A tryptophan on one of the target's helices lay against two helices of the starting binder at once, at one end of a largely hydrophobic site. The target was GTP--adenosylcobinamide-phosphate guanylyltransferase from Alphaproteobacteria, and the design was a 66-residue minibinder. All structures and all gains or losses in binding were computed, and none was checked by experiment.

Target sequence: MTGFSALVLAGSRGGADPVADYAGVPHKALIRLEGRTLLARVVEALREAGASRIAVIGGHPDVRAEAARLGVEPLDEAAGPSLSVLAGARSVGTPLLVTTADHALLDAAWVRRFLDDTPAGLDVAALVASRAAVEAAAPTTQRTWLRLSDGDWSGCNLFYLANDRALAVIDLWRRVEAERKRPWKMAQILGPGMLLRYATRRLSLRDAAIRLGRLAGVNAAIVETPYGLASVDVDKPADLDLVRRIVGEA

Starting binder: EEEFEKLYRALMEEVEDPEDAKKLKRLYEKSESGDSNDFSDFAYDFVYGLLKVFFFYYFDDDDFFN

Predicted structure:
Amino acid sequence: MTGFSALVLAGSRGGADPVADYAGVPHKALIRLEGRTLLARVVEALREAGASRIAVIGGHPDVRAEAARLGVEPLDEAAGPSLSVLAGARSVGTPLLVTTADHALLDAAWVRRFLDDTPAGLDVAALVASRAAVEAAAPTTQRTWLRLSDGDWSGCNLFYLANDRALAVIDLWRRVEAERKRPWKMAQILGPGMLLRYATRRLSLRDAAIRLGRLAGVNAAIVETPYGLASVDVDKPADLDLVRRIVGEA
Amino acid sequence: EEEFEKLYRALMEEVEDPEDAKKLKRLYEKSESGDSNDFSDFAYDFVYGLLKVFFFYYFDDDDFFN
């Protein structure tokens, strides 16, 4: 019965967005699926799951107009995704569920299951799906897998920040993000121990989450979803075609 | 290049299993000789894989790294 706020990322990277161009809309969050924008679908799923406060981070004026129509708080983008989430978390508070506007098939049941499966006492949880679950639900999907000692994994862009200590993870992400053009620097920040385990096929998904949490000084874990569709988002034209087929739009 | 070697040395300081040491040494030597980019590609795959699972907002690798 713990209340939570939600933060939806709908920022712009600058430049062309091929899936928005493909769909003929000014921002991918405004793509329509069964008559509703992707943003609306995400907001409605979060409301159904019990979010007490919902904010949308996005600088695009049409995205902000859609947020207003949906009755949710529009928040400005900061200088990057990590700083945007940090500012949003400070604005709406923890416990906080963070997701993206292109999470087209988001279902309240998936959100509720995630929260139910998250152990008490965690500071941060990230939702993930196994390759088996994803391929069973979406057999034609084409995606890059995180290949670890315990299997192949996909992220689900759903994160739970239980308290203010969780914000330290955002600082870690900010440090990594600052080095985005220098993979060697990013690997150094993440540490040689994790890279060694990855190199020797001894890094499990559970270990990775725990070790990332330790780097940030927080208690972190992953939560595995049985819902393979939770990993599906809309990033490329093929993704949009896939989600339209799944919902029966043609 | 100096950061590439520093990372390798840090890894070798941590390794306890002789088989792990052999694997890492082979990857590094191939990259050092110019025969392949295996160690560089390996570090990239590690970082990229973690970002795709644990980072907010970045699902388009080309945009993030470009």

The tryptophan was W184. Each mutant was made from the running best, initially the starting binder, and compared with it. Edited positions always belong to the binder, and the residues they touch to the target.

## Mutant 1: positions 56 and 63

The edits were F to V at position 56, in a loop touching target L9, V85, V98, F159 and W173, and D to W at position 63, which grazed R13. Predicted affinity was essentially unchanged, and neither was kept. Valine retained all those partners but V85, while tryptophan lay against R180. The large ring at 56 seemed dispensable, unless the tryptophan compensated.

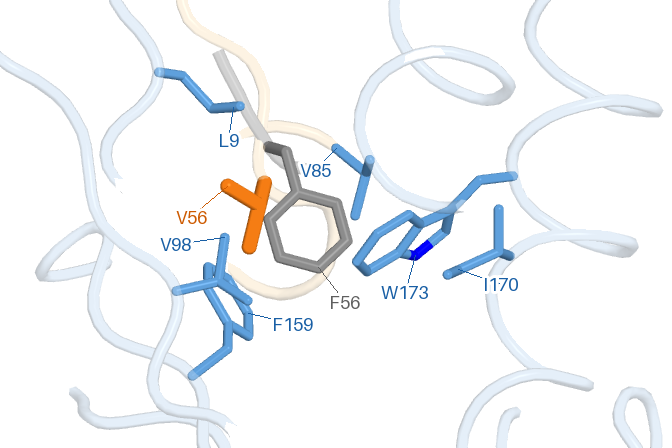
F to V at position 56 near target L9, V98, F159 and W173, with the old side chain gray, the new one orange and target residues blue. Dashes in these pictures mark polar contacts in a single prediction; only those that persist from model to model count as bonds in the text.

## Mutant 2: position 3

In the first helix, E to D at position 3 shortened an acid that touched target K185 and hydrogen-bonded to the backbone of Q188. The mutant scored level with the running best and was set aside. Aspartate exchanged those contacts for a salt bridge with R182, apparently an even trade.

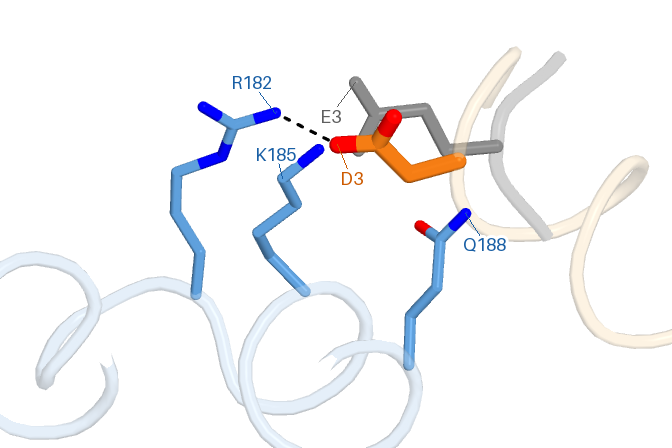
E to D at position 3, with target R182, K185 and Q188.

## Mutant 3: position 64

F to M at position 64, in the last helix, replaced a ring resting on target R180. The edit was predicted to be harmless but was not retained. Methionine found no steady partner, suggesting that the ring had contributed little.

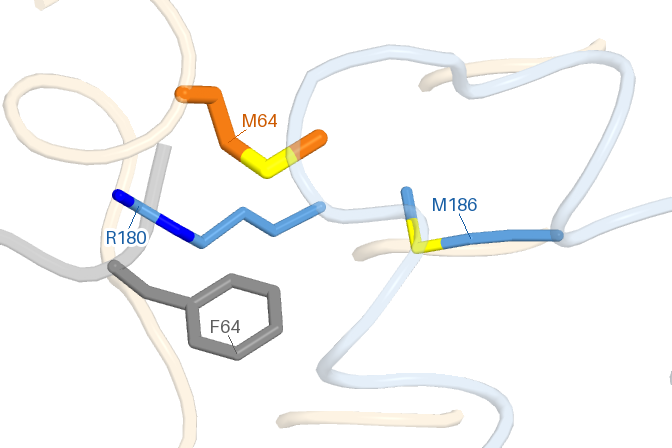
F to M at position 64 near target R180 and M186, with the old binder laid onto the new pose.

## Mutant 4: positions 7 and 46

L to M at position 7 accompanied F to L at position 46, in the third helix. The old leucine touched target W184 and L195, and the ring met L190, M194, L195 and Y198. Predicted binding held steady, as did the running best. Methionine also reached A187, Q188 and P192, whereas L46 lost L190 and M194, so gain and loss may have cancelled.

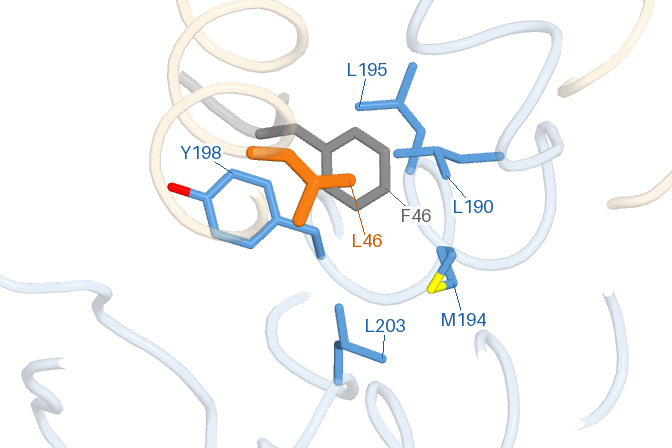
F to L at position 46, with target L190, M194, L195 and Y198.

## Mutant 5: positions 42 and 58

The edits were F to L at position 42, against target L195, Y198 and A199, and Y to D at loop position 58, against P81. Predicted affinity increased, making this the running best. Leucine kept Y198 and A199, aspartate only brushed R13, and binder Y48 gained contact with target M186. These contacts did not clearly explain the gain, and neither edit was tested alone.

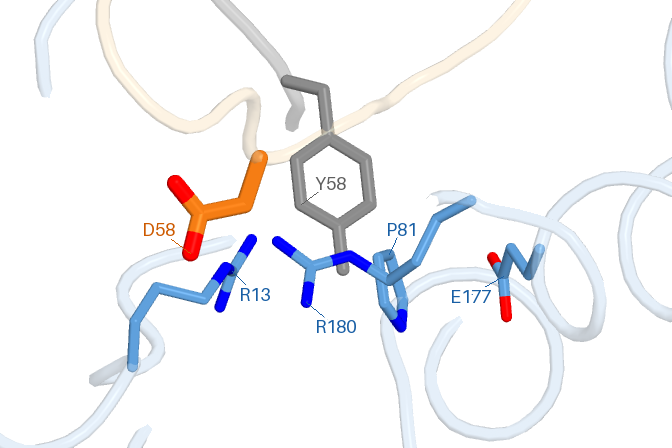
Y to D at position 58, with target R13, P81, E177 and R180.

## Mutant 6: positions 7 and 48

L to V at position 7 was paired with Y to N at position 48. The leucine now touched target A187, Q188 and L195, while the tyrosine met P183 and M186 and hydrogen-bonded to the backbone of R180. The pair scored about the same as the running best and was dropped. Valine touched W184 and asparagine nothing steadily. New contacts from binder F59 to target P183 and M186 may have offset the losses.

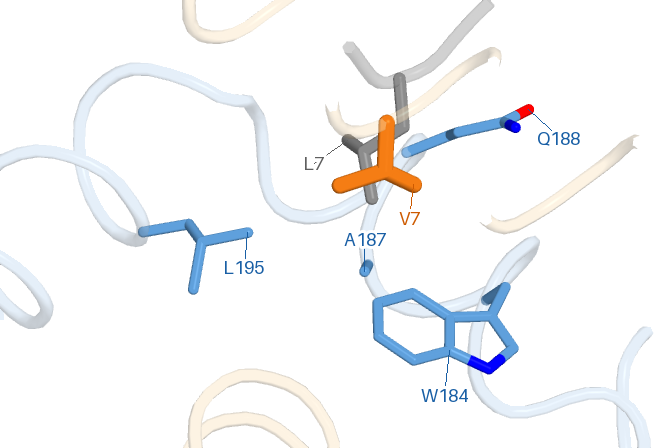
L to V at position 7, with target W184, A187, Q188 and L195.

## Mutant 7: positions 3 and 59

E to D at position 3 returned, with F to I at loop position 59. The glutamate only skimmed target W184 and K185, and the phenylalanine had no steady partner. This mutant was predicted to bind better and became the running best. Aspartate formed a salt bridge with R182, lay against W184 and hydrogen-bonded to the backbone of Q188, while isoleucine made no lasting contact. Position 3 was the likelier cause, though this pair could not establish that.

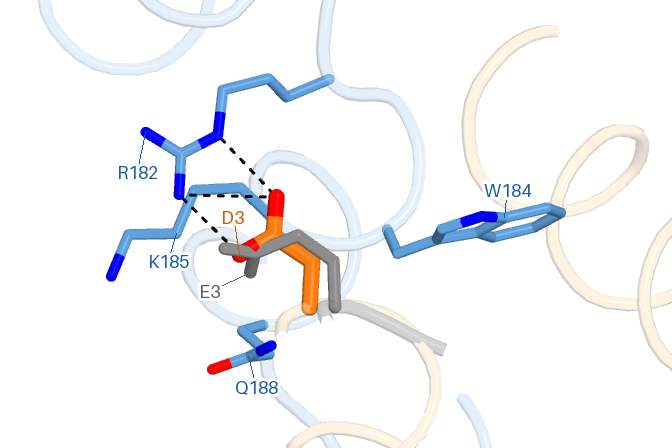
E to D at position 3, with target R182, W184, K185 and Q188.

## Mutant 8: positions 3 and 17

D to Q at position 3 neutralized the acid engaging target R182, W184 and Q188, and D to W at position 17 replaced a loop residue glancing off R202. The combination was expected to hurt and was discarded. Glutamine kept only W184, while tryptophan met L196, R197 and R202. Losing the polar contacts at position 3 may have outweighed the added packing.

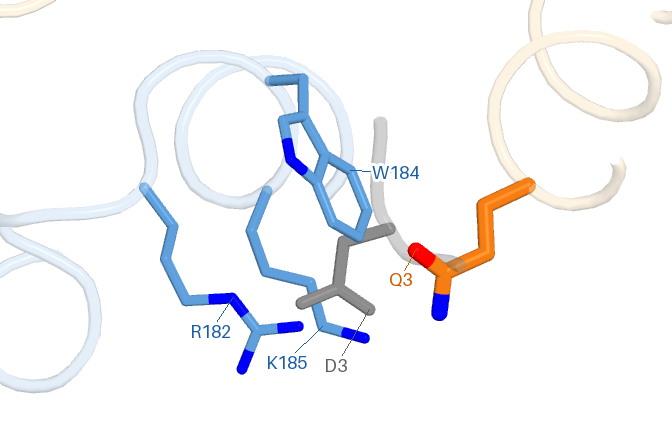
D to Q at position 3 near target R182, W184 and K185, with the old binder laid onto the new pose.

## Mutant 9: positions 4 and 61

The edits were F to A at position 4, against target W184, and D to K at position 61, which had no steady partner. Predicted affinity hardly moved, and the running best stood. Alanine still touched W184 and lysine stayed free. Binder F39 also met that tryptophan, perhaps replacing the lost ring.

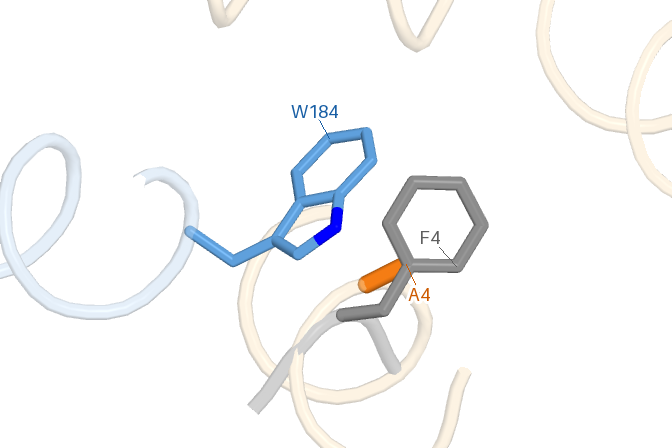
F to A at position 4, with target W184.

## Mutant 10: position 3

D to E at position 3 lengthened the side chain that met target R182, W184 and Q188. It scored below the running best, so aspartate stayed. Glutamate preserved only the bond to the Q188 backbone. This reversal isolated a benefit of aspartate, probably from better placement of its charge. Since mutant 2 showed none, the benefit apparently depended on the other edits present.

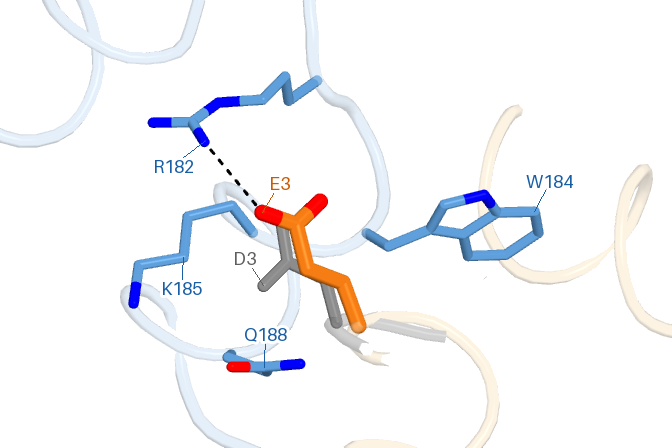
D to E at position 3, with target R182, W184, K185 and Q188.

## Mutant 11: position 50

L to E at position 50, in the third helix, put an acid where leucine had touched target M194. The edit was predicted to be harmful and was rejected. Glutamate lay against L190 without a salt bridge. Stripping water from an unpaired charge in such hydrophobic surroundings was the likely cost.

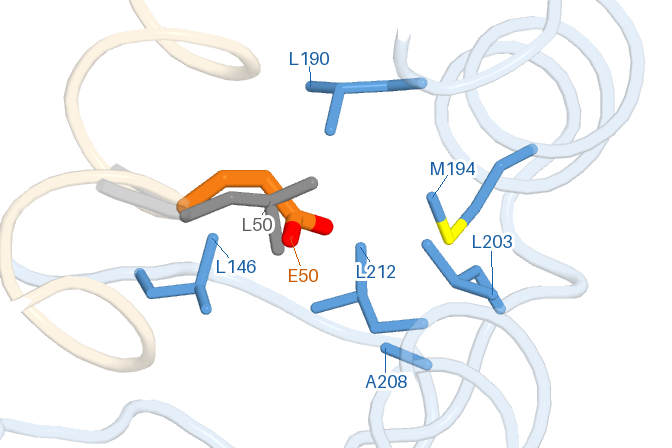
L to E at position 50, with target L146, L190, M194 and L212.

## Mutant 12: position 56

F to P at position 56 replaced a ring then touching target L9, V98, T99, T100, N157, F159 and W173. Predicted affinity increased, and proline was carried forward. It kept only F159 and W173, but binder Y57 gained a hydrogen bond to the backbone of target W173. Proline restricts backbone motion and may have held the loop in a useful shape. Smaller size alone seemed insufficient, since the valine-bearing mutant had not improved.

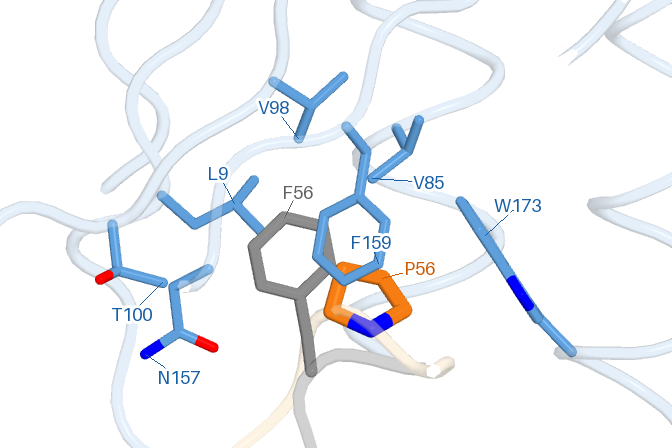
F to P at position 56, with target L9, V98, F159 and W173.

## Mutant 13: position 14

E to A at position 14 trimmed a first-helix side chain lying over target P192 and G193. The mutant was predicted to bind worse and was not kept. Alanine merely grazed L196, and was presumably too short to cover the same surface.

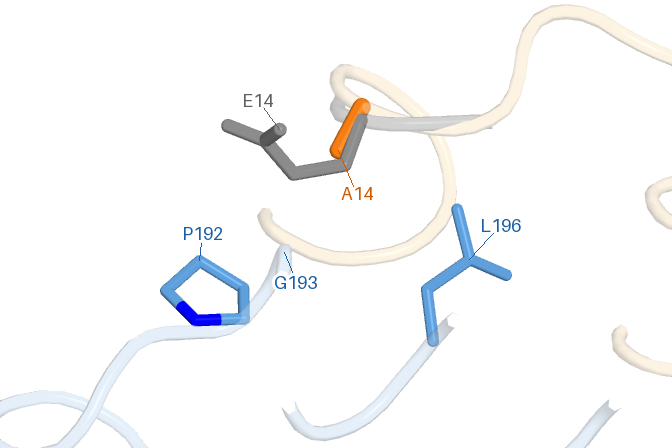
E to A at position 14, with target P192, G193 and L196.

## Mutant 14: positions 7 and 54

The edits were L to I at position 7, against target W184, A187, Q188 and L195, and F to Y at position 54. That ring sat among L205, A208, A209, L212 and I222, and the residue had a backbone hydrogen bond with W173. Predicted affinity decreased, and both edits were dropped. Isoleucine kept only W184. Tyrosine stayed in the pocket and bonded to the backbone of L205, but lost the W173 bond. Because valine at 7 had been tolerated with similar losses, the hydroxyl was the likelier, though unproven, cause.

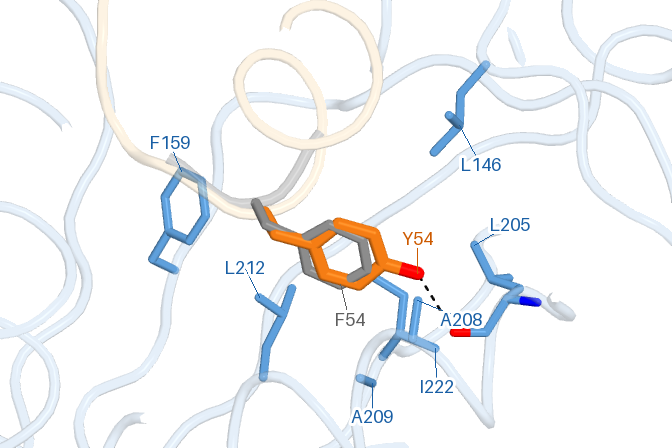
F to Y at position 54, with target L205, A208, A209, L212 and I222.

## Mutant 15: position 11

L to V at position 11 shortened a first-helix residue touching target L195 and L196. The mutant scored above the running best and replaced it. Valine retained both partners and added P192, while binder D20 regained contact with target T200. The smaller side chain may have let the helix settle more snugly.

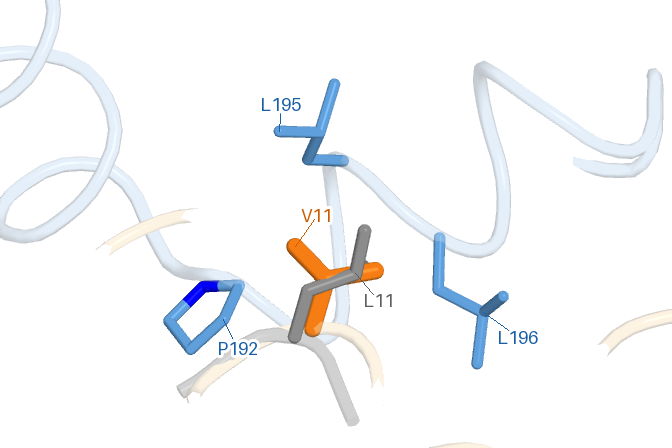
L to V at position 11, with target P192, L195 and L196.

## Mutant 16: positions 24 and 54

L to I at position 24, which skimmed target L196 and A199 from the second helix, came with F to R at position 54, in the pocket around L205, L212 and I222. The pair was expected to hurt and was abandoned. Isoleucine touched L196, while arginine left the pocket for W173 and a salt bridge with E177. That bridge probably could not repay the lost hydrophobic packing, although neither edit was isolated.

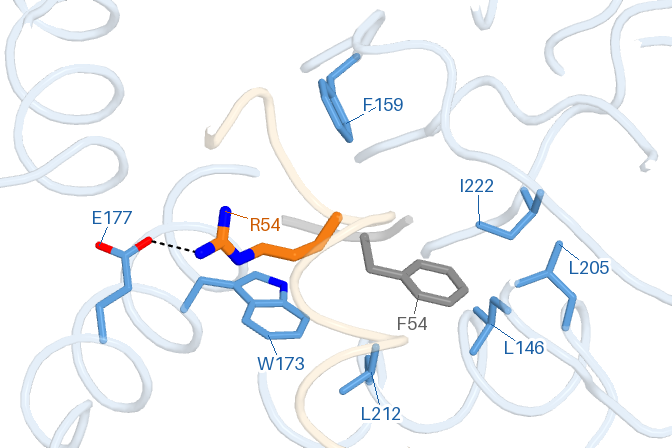
F to R at position 54, with target W173, E177, L205, L212 and I222.

## Mutant 17: position 40

S to R at position 40 enlarged a third-helix residue beside target W184. The predicted effect was neutral, so serine remained. Arginine touched the same tryptophan and nothing new, suggesting room to spare but little to gain.

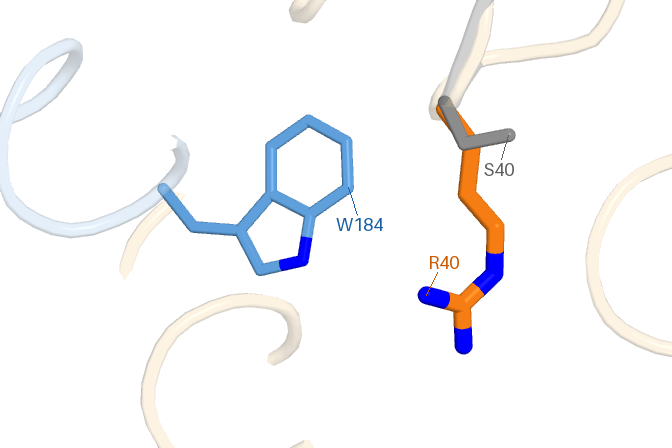
S to R at position 40, with target W184.

## Mutant 18: positions 7 and 50

L to G at position 7 removed the side chain meeting target W184, A187, Q188 and L195. L to Y at position 50 enlarged one touching L146, L190 and M194. The mutant was predicted to bind far worse and was rejected. Glycine only brushed W184 and Q188, while tyrosine traded L146 for L212. Glycine may have left a gap and loosened the helix, and tyrosine may have crowded its site, but their effects could not be separated.

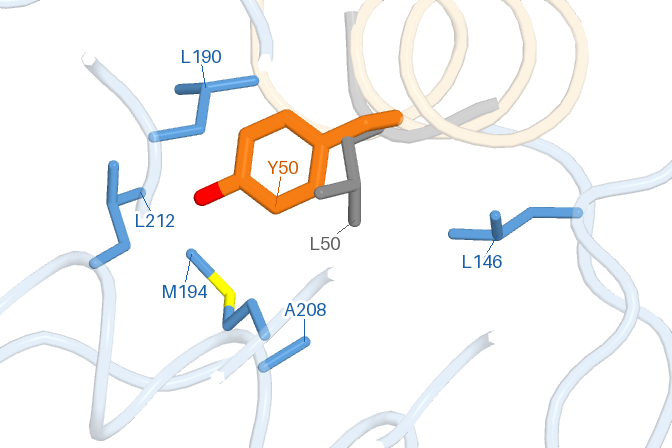
L to Y at position 50, with target L146, L190, M194 and L212.

## What the predictions favored

Mutant 15 was the best overall, carrying D3, V11, L42, P56, D58 and I59. It scored far above the starting binder, with a confidently predicted interface.

Final binder: EEDFEKLYRAVMEEVEDPEDAKKLKRLYEKSESGDSNDFSDLAYDFVYGLLKVFFPYDIDDDDFFN

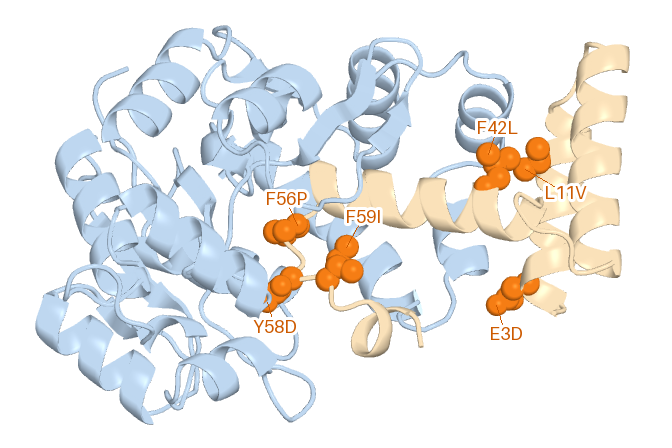
The final complex, with the target pale blue, the binder pale orange and side chains that differ from the start as orange spheres.

The predictions favored a hydrophobic core, with binder L7, F46, V47 and L50 covering the target surface from W184 to Y198 and F54 filling the pocket lined by L205, L212 and I222. Single edits supported a short acid at 3 facing target R182, a compact valine at 11, glutamate over alanine at 14, and proline at 56 beside W173. L42, D58 and I59 arrived only in pairs, so their individual worth remained uncertain. Positions 4, 40 and 64 appeared forgiving.

The predictions argued against an acid at 50 and against lengthening the acid at 3. From paired edits, they also cautioned against neutralizing position 3, putting a hydroxyl or a charge at 54, and combining glycine at 7 with tyrosine at 50.